Student: What is the target, and where does the binder sit?

Tutor: It is a diguanylate cyclase (GGDEF)-like protein from Catenuloplanes, possibly a single domain. The site is an arginine-rich surface of helices and loops. All structures and binding effects here are computed predictions, not measurements.

Student: The target sequence is: MDAPTGAIDRSAWEEELERRVTAAYRGRYPLVIVLLDLDHFAAYRADHGREAGDQLLLDAGEAWRAHVRPDDLLVRYGDGRFGVILSRVQLRAAERIIARLHQATPAGRTFSAGVALWNGSEDAAALVARAGEALEAAKEAGHNQFVVHGSAPSTVP

The starting minibinder is: MSLEETLLKIIKSGKEEMIQKKEELEKVEEELKKNPGDEELLEKKKMILMMMEDVKIDLPYDIKAYREAVRKRERRERGEGDDQ

Folding the sequences together gives this model.
Amino acid sequence: MDAPTGAIDRSAWEEELERRVTAAYRGRYPLVIVLLDLDHFAAYRADHGREAGDQLLLDAGEAWRAHVRPDDLLVRYGDGRFGVILSRVQLRAAERIIARLHQATPAGRTFSAGVALWNGSEDAAALVARAGEALEAAKEAGHNQFVVHGSAPSTVP
Amino acid sequence: MSLEETLLKIIKSGKEEMIQKKEELEKVEEELKKNPGDEELLEKKKMILMMMEDVKIDLPYDIKAYREAVRKRERRERGEGDDQ
Repeated sequence: MDAPTGAIDRSAWEEELERRVTAAYRGRYPLVIVLLDLDHFAAYRADHGREAGDQLLLDAGEAWRAHVRPDDLLVRYGDGRFGVILSRVQLRAAERIIARLHQATPAGRTFSAGVALWNGSEDAAALVARAGEALEAAKEAGHNQFVVHGSAPSTVP
Repeated sequence: MSLEETLLKIIKSGKEEMIQKKEELEKVEEELKKNPGDEELLEKKKMILMMMEDVKIDLPYDIKAYREAVRKRERRERGEGDDQ
């Protein structure tokens, strides 16, 4: 089983994304990434303590991993942020996956997410930047939702 | 719309999409018999197959998530709190 909260740092995830972008280019198939943040995680940790925050990260990672395809990669990207790589996935399928992840989120918590469909020619860094912009848009729109880069915010009820 | 309602809509939409895409595939395959090298038809076929595969792979996960959402709601309605 993957170690979703402490096993892989941001650099390793970005290196794997580079490999997957190269593979998608050569194989001519779609690729989607999702950057997701647990909403108000800093406040959660302040209110419940460091150990409770760490446990939330572990529980969330495990629950989310159970709801992605075997080939998908979901790892901790930052403090309360996770990165997801969805190979051979069209945008509509990514939206279905996000709905499952939101349902699986433990302790009544929610997340905000930025979604980017690889455009077929950009590099991994540009793709990540687009997902990051969408993630910030989701937070600015009120959290607990996802934004597809280049689209209006979508609210998850 | 609740997450439960959203997941149910996703499941229904996926089943409907599979039926629709099977019909579209049959039509494209018939047209390809008439024009075997037509690049537009070949690309359309590739996209249809990819969309069908997405639904096929994801539908069991969608159903699992929906059932989990229903169980969570039913526990709340019985007054049970933290069932993992």

What does D54Q do in the binder's second helix?

Tutor: Its predicted effect is positive. Aspartate forms a salt bridge with target R69, whereas glutamine hydrogen-bonds to it, still touching target A93. A neutral amide may be easier to bury there than a charge. This becomes the parent sequence, the base for further swaps.

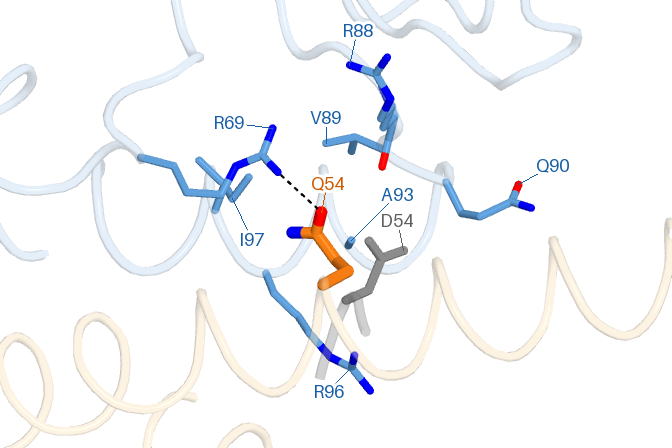
Binder D54Q, with the old side chain gray, the new one orange, and target residues including R69 and A93 blue. In every panel, a dashed line is a polar contact in that particular model; the text follows the consensus of the predictions, so the two can differ.

Student: What about Y61I, further along that helix?

Tutor: The predicted effect is strongly negative. Tyrosine lies against target H67, V68, R69 and R100, while the variant has no reliable placement. This parent may depend on the ring's broad surface.

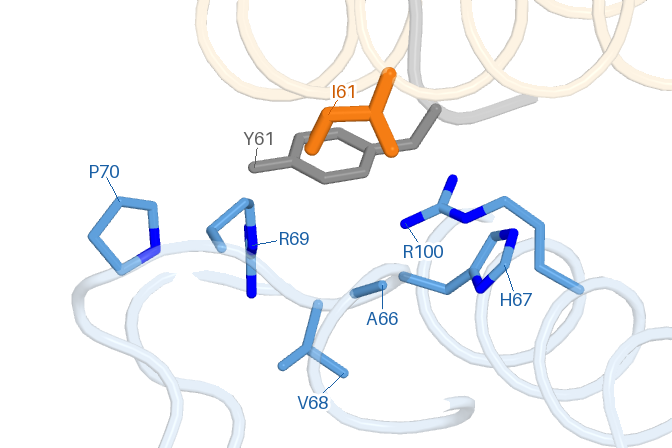
Binder Y61I near target H67, V68, R69 and R100.

Student: And Y61I/G81P?

Tutor: Again the predicted effect is strongly negative, with no dependable complex. Binder G81 has no stable target contact, and proline there fails to offset the tyrosine's loss.

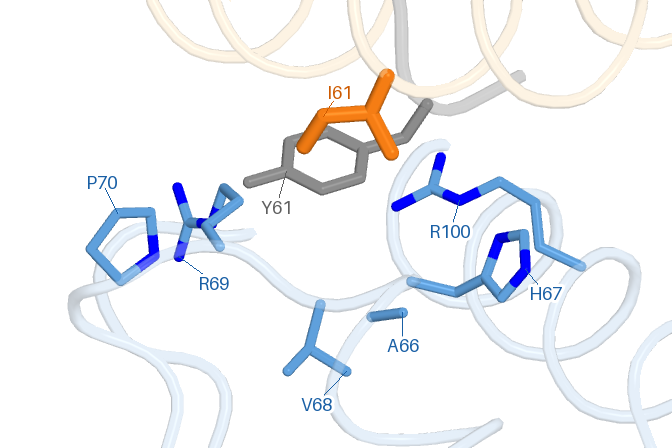
Binder Y61I beside target H67, R69 and R100.

Student: How does L3S/I57Q fare, with one swap per helix?

Tutor: It has a positive predicted effect and becomes the parent sequence. Binder position 3 trades packing against target H102 and P157 for a hydrogen bond to Q103. Binder Q57 keeps isoleucine's contact with target R69 and adds a hydrogen bond. Both seem suited to their polar partners, but this variant cannot apportion credit.

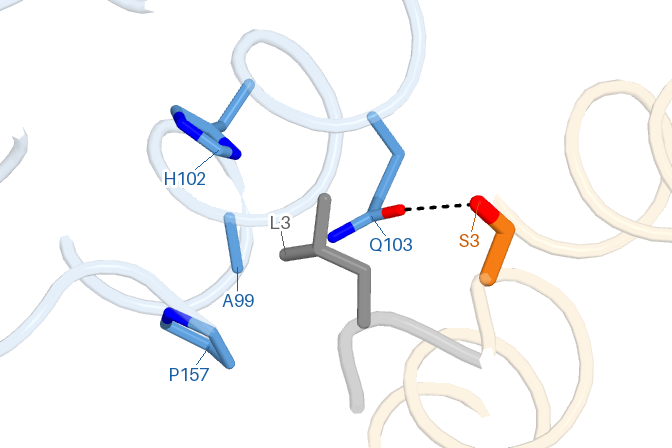
Binder L3S near target H102, Q103 and P157.

Student: What happens with E17Y/D62W?

Tutor: A large negative effect is predicted, and the binder's placement becomes uncertain. Two salt bridges are removed, binder E17 to target R96 and binder D62 to target R100. Lost charge or added aromatic bulk at either position could be responsible.

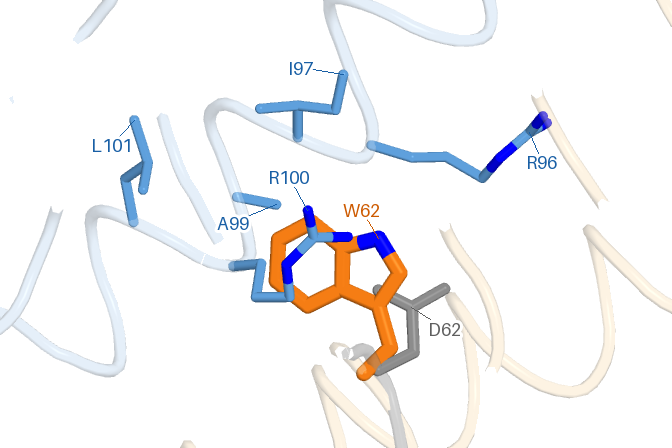
Binder D62W, overlaid on the parent's pose, near target R96 and R100.

Student: And S3L, restoring the leucine?

Tutor: The predicted effect is negative. Leucine touches target H102, Q103 and V156 but cannot make serine's hydrogen bond to Q103. This suggests serine contributes in its own right, and it stays.

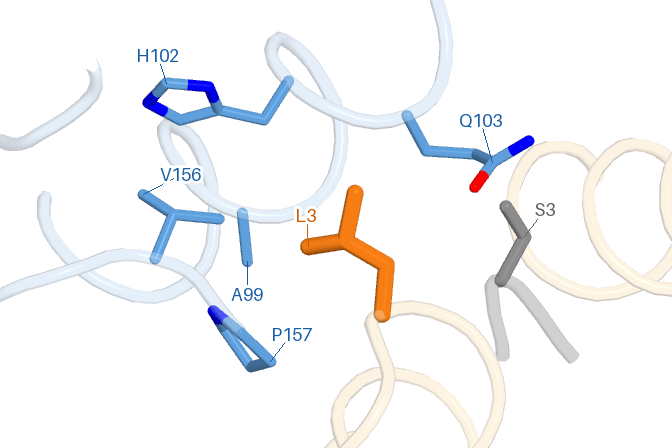
Binder S3L beside target H102, Q103 and V156.

Student: What does E17A do in the first helix?

Tutor: Its predicted effect is strongly negative. Alanine loses the salt bridge to target R96 and finds no lasting contact. Binder S13 also loses its hydrogen bond to that arginine, so the glutamate probably anchors this stretch of helix.

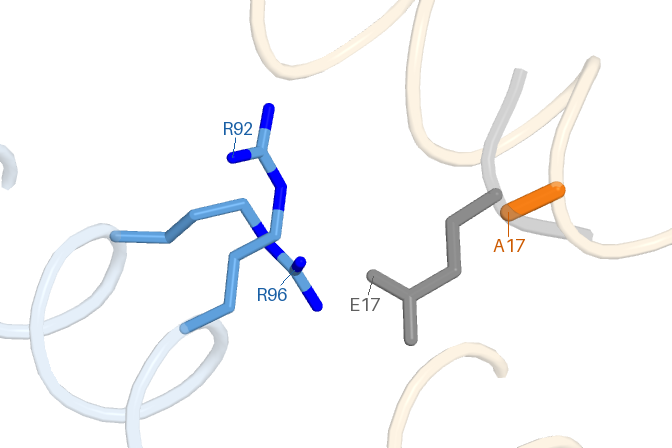
Binder E17A with target R92 and R96.

Student: What about D58L/D62L?

Tutor: The prediction is a large negative effect, with no trustworthy docking. In the parent, both aspartates, a helical turn apart, form salt bridges with target R100. Leucines would presumably leave that charge without a partner.

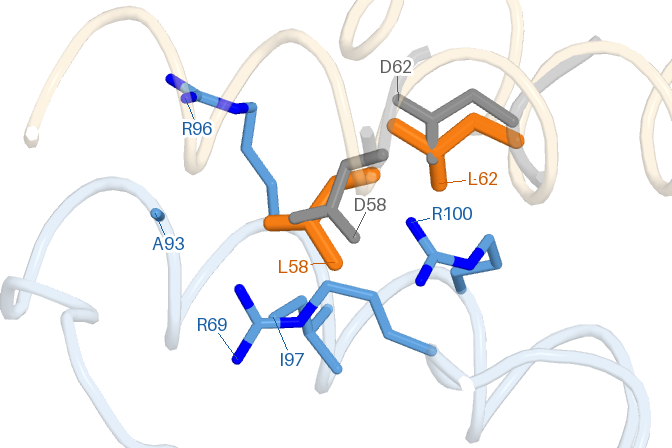
Binder D58L/D62L, overlaid on the parent's pose, near target R69, I97 and R100.

Student: And L7A/S13F, in the first helix?

Tutor: That pair has a strongly negative predicted effect. Binder L7 rests against target Q103, which alanine only grazes. Binder S13 hydrogen-bonds to target R96, whereas phenylalanine makes no consistent contact. The bond from binder S3 to target Q103 also disappears. Either swap could be to blame.

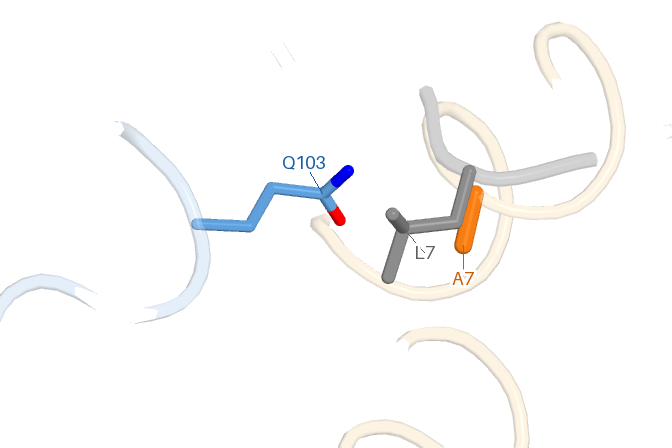
Binder L7A beside target Q103.

Student: How does Y61I/E68K come out?

Tutor: The predicted effect is roughly neutral, so the parent sequence stays. Isoleucine still touches target H67, R69 and R100, but gives up A66 and V68, including a hydrogen bond to the V68 backbone. Binder K68 loses glutamate's hydrogen bond to target H67. The contacts don't explain why these losses cost so little.

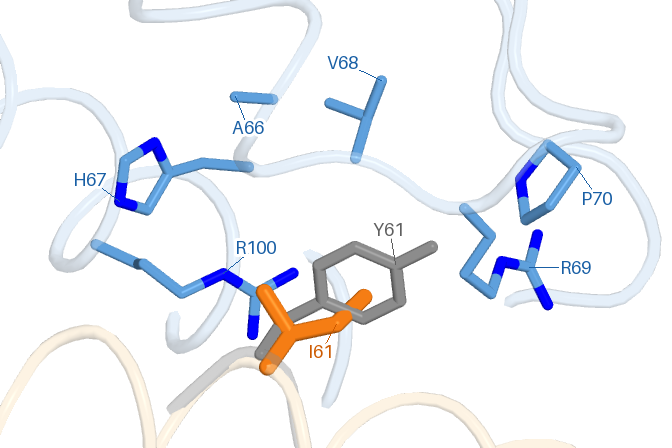
Binder Y61I among target A66, H67, V68, R69 and R100.

Student: What about M50E, in the second helix?

Tutor: Here the predicted effect is negative. Methionine nestles against target loop residues P30 and R88, while glutamate merely brushes Y29 and R88. Binder M47 loses its contact with target P30 too. Despite the arginine, this patch seems to prefer a nonpolar partner.

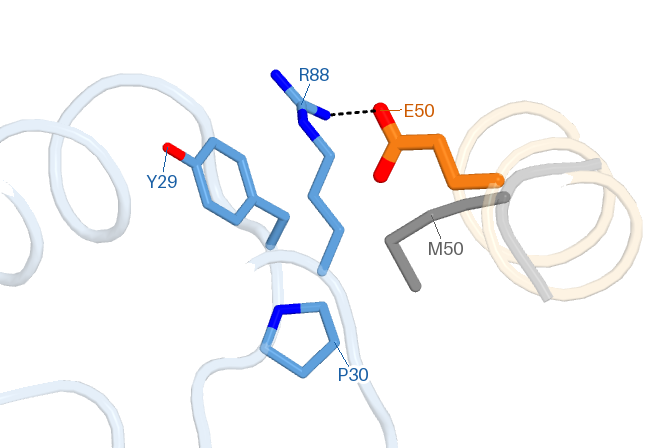
Binder M50E near target Y29, P30 and R88.

Student: And Q54D, restoring the aspartate?

Tutor: It is predicted to have a strongly negative effect. In this parent, glutamine lies against target V89 and A93. Aspartate instead forms a salt bridge with target R69, and several contacts shift elsewhere. A new charge pair apparently cannot replace glutamine's fit beside nonpolar residues.

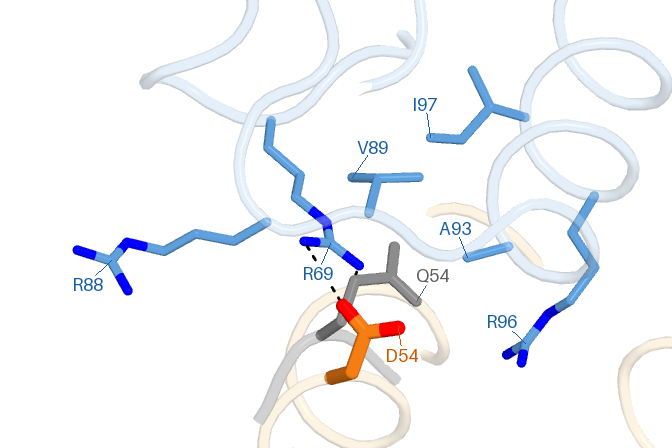
Binder Q54D near target R69, V89 and A93.

Student: What does Y61I alone do in the current parent?

Tutor: The predicted effect is positive, making this the parent sequence. Isoleucine keeps contact with target H67, R69 and R100, though not A66 or V68. Meanwhile binder L7 reaches target R100, and binder D58 meets target R69. The same swap is strongly unfavorable without L3S/I57Q, so that pair may steady the interface enough to spare the ring. Comparison with Y61I/E68K also suggests that E68K cancels the gain.

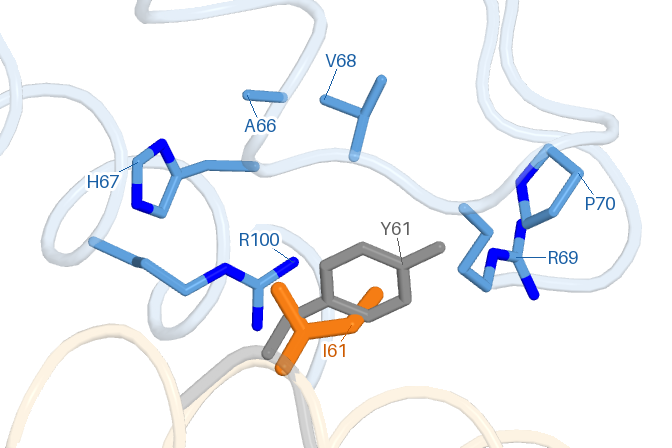
Binder Y61I with target H67, R69 and R100.

Student: What about D58V?

Tutor: A strongly negative effect is predicted, with no convincing bound arrangement. Aspartate touches target R69 and I97 and forms a salt bridge with R100. Valine removes the charge and is less suited to a helix, and both may matter.

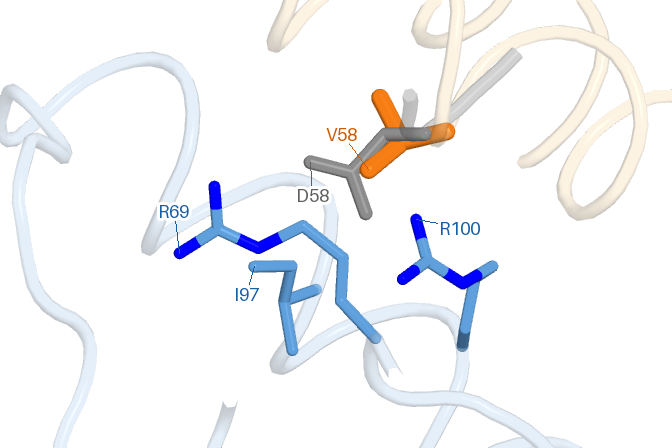
Binder D58V near target R69, I97 and R100.

Student: And I61T?

Tutor: Its predicted effect is strongly negative, and the binder cannot be placed reliably. Threonine branches like isoleucine but is smaller and polar, so it probably covers target H67, R69 and R100 less well.

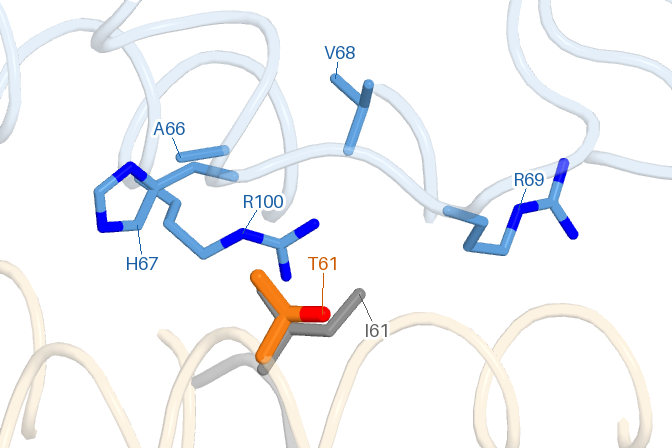
Binder I61T, overlaid on the parent's pose, near target H67, R69 and R100.

Student: How about I61S?

Tutor: That also gives a large negative predicted effect and an uncertain complex. Serine offers still less surface to the target's histidine ring and arginine stems, consistent with a need for nonpolar bulk, which tyrosine and isoleucine both supply.

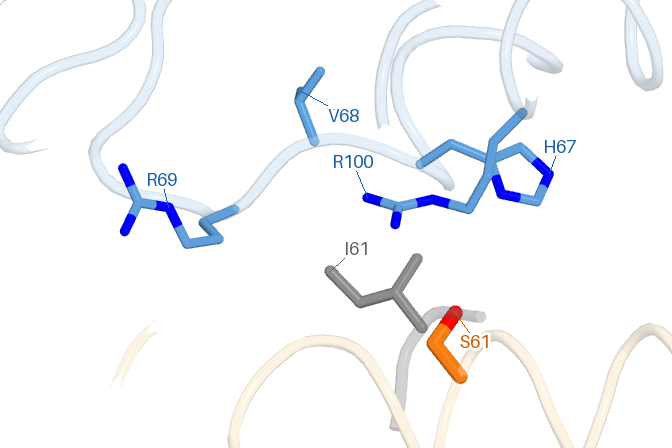
Binder I61S beside target H67, V68, R69 and R100.

Student: Which design is best overall?

Tutor: The one carrying L3S/D54Q/I57Q/Y61I, with a confidently modelled interface and a strongly positive predicted effect relative to the start: MSSEETLLKIIKSGKEEMIQKKEELEKVEEELKKNPGDEELLEKKKMILMMMEQVKQDLPIDIKAYREAVRKRERRERGEGDDQ

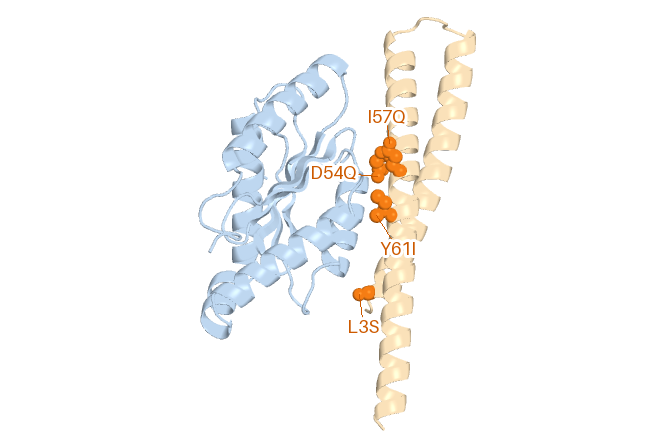
The final complex, with the target pale blue, the binder pale orange, and the L3S/D54Q/I57Q/Y61I side chains as orange spheres.

Student: So what does this target want from a binder?

Tutor: The predictions favor acids facing two target arginines: binder E17 at target R96, and binder D58 and D62 at target R100. Near target R69, they favor neutral glutamine at binder 54 and possibly 57. Nonpolar packing comes from binder M50 on target P30 and from binder 61 on target H67, R69 and R100, where isoleucine beats tyrosine only with L3S/I57Q present. Hydrogen bonds from binder S3 to target Q103 and binder E68 to target H67 also appear useful. Binder L7 and S13 look worth keeping, although, like Q57 and D62, they are judged only through paired swaps.

The predictions disfavor stripping the charge from binder 17 or 58, acids at 50 or 54, small polar residues at 61, and lysine at 68.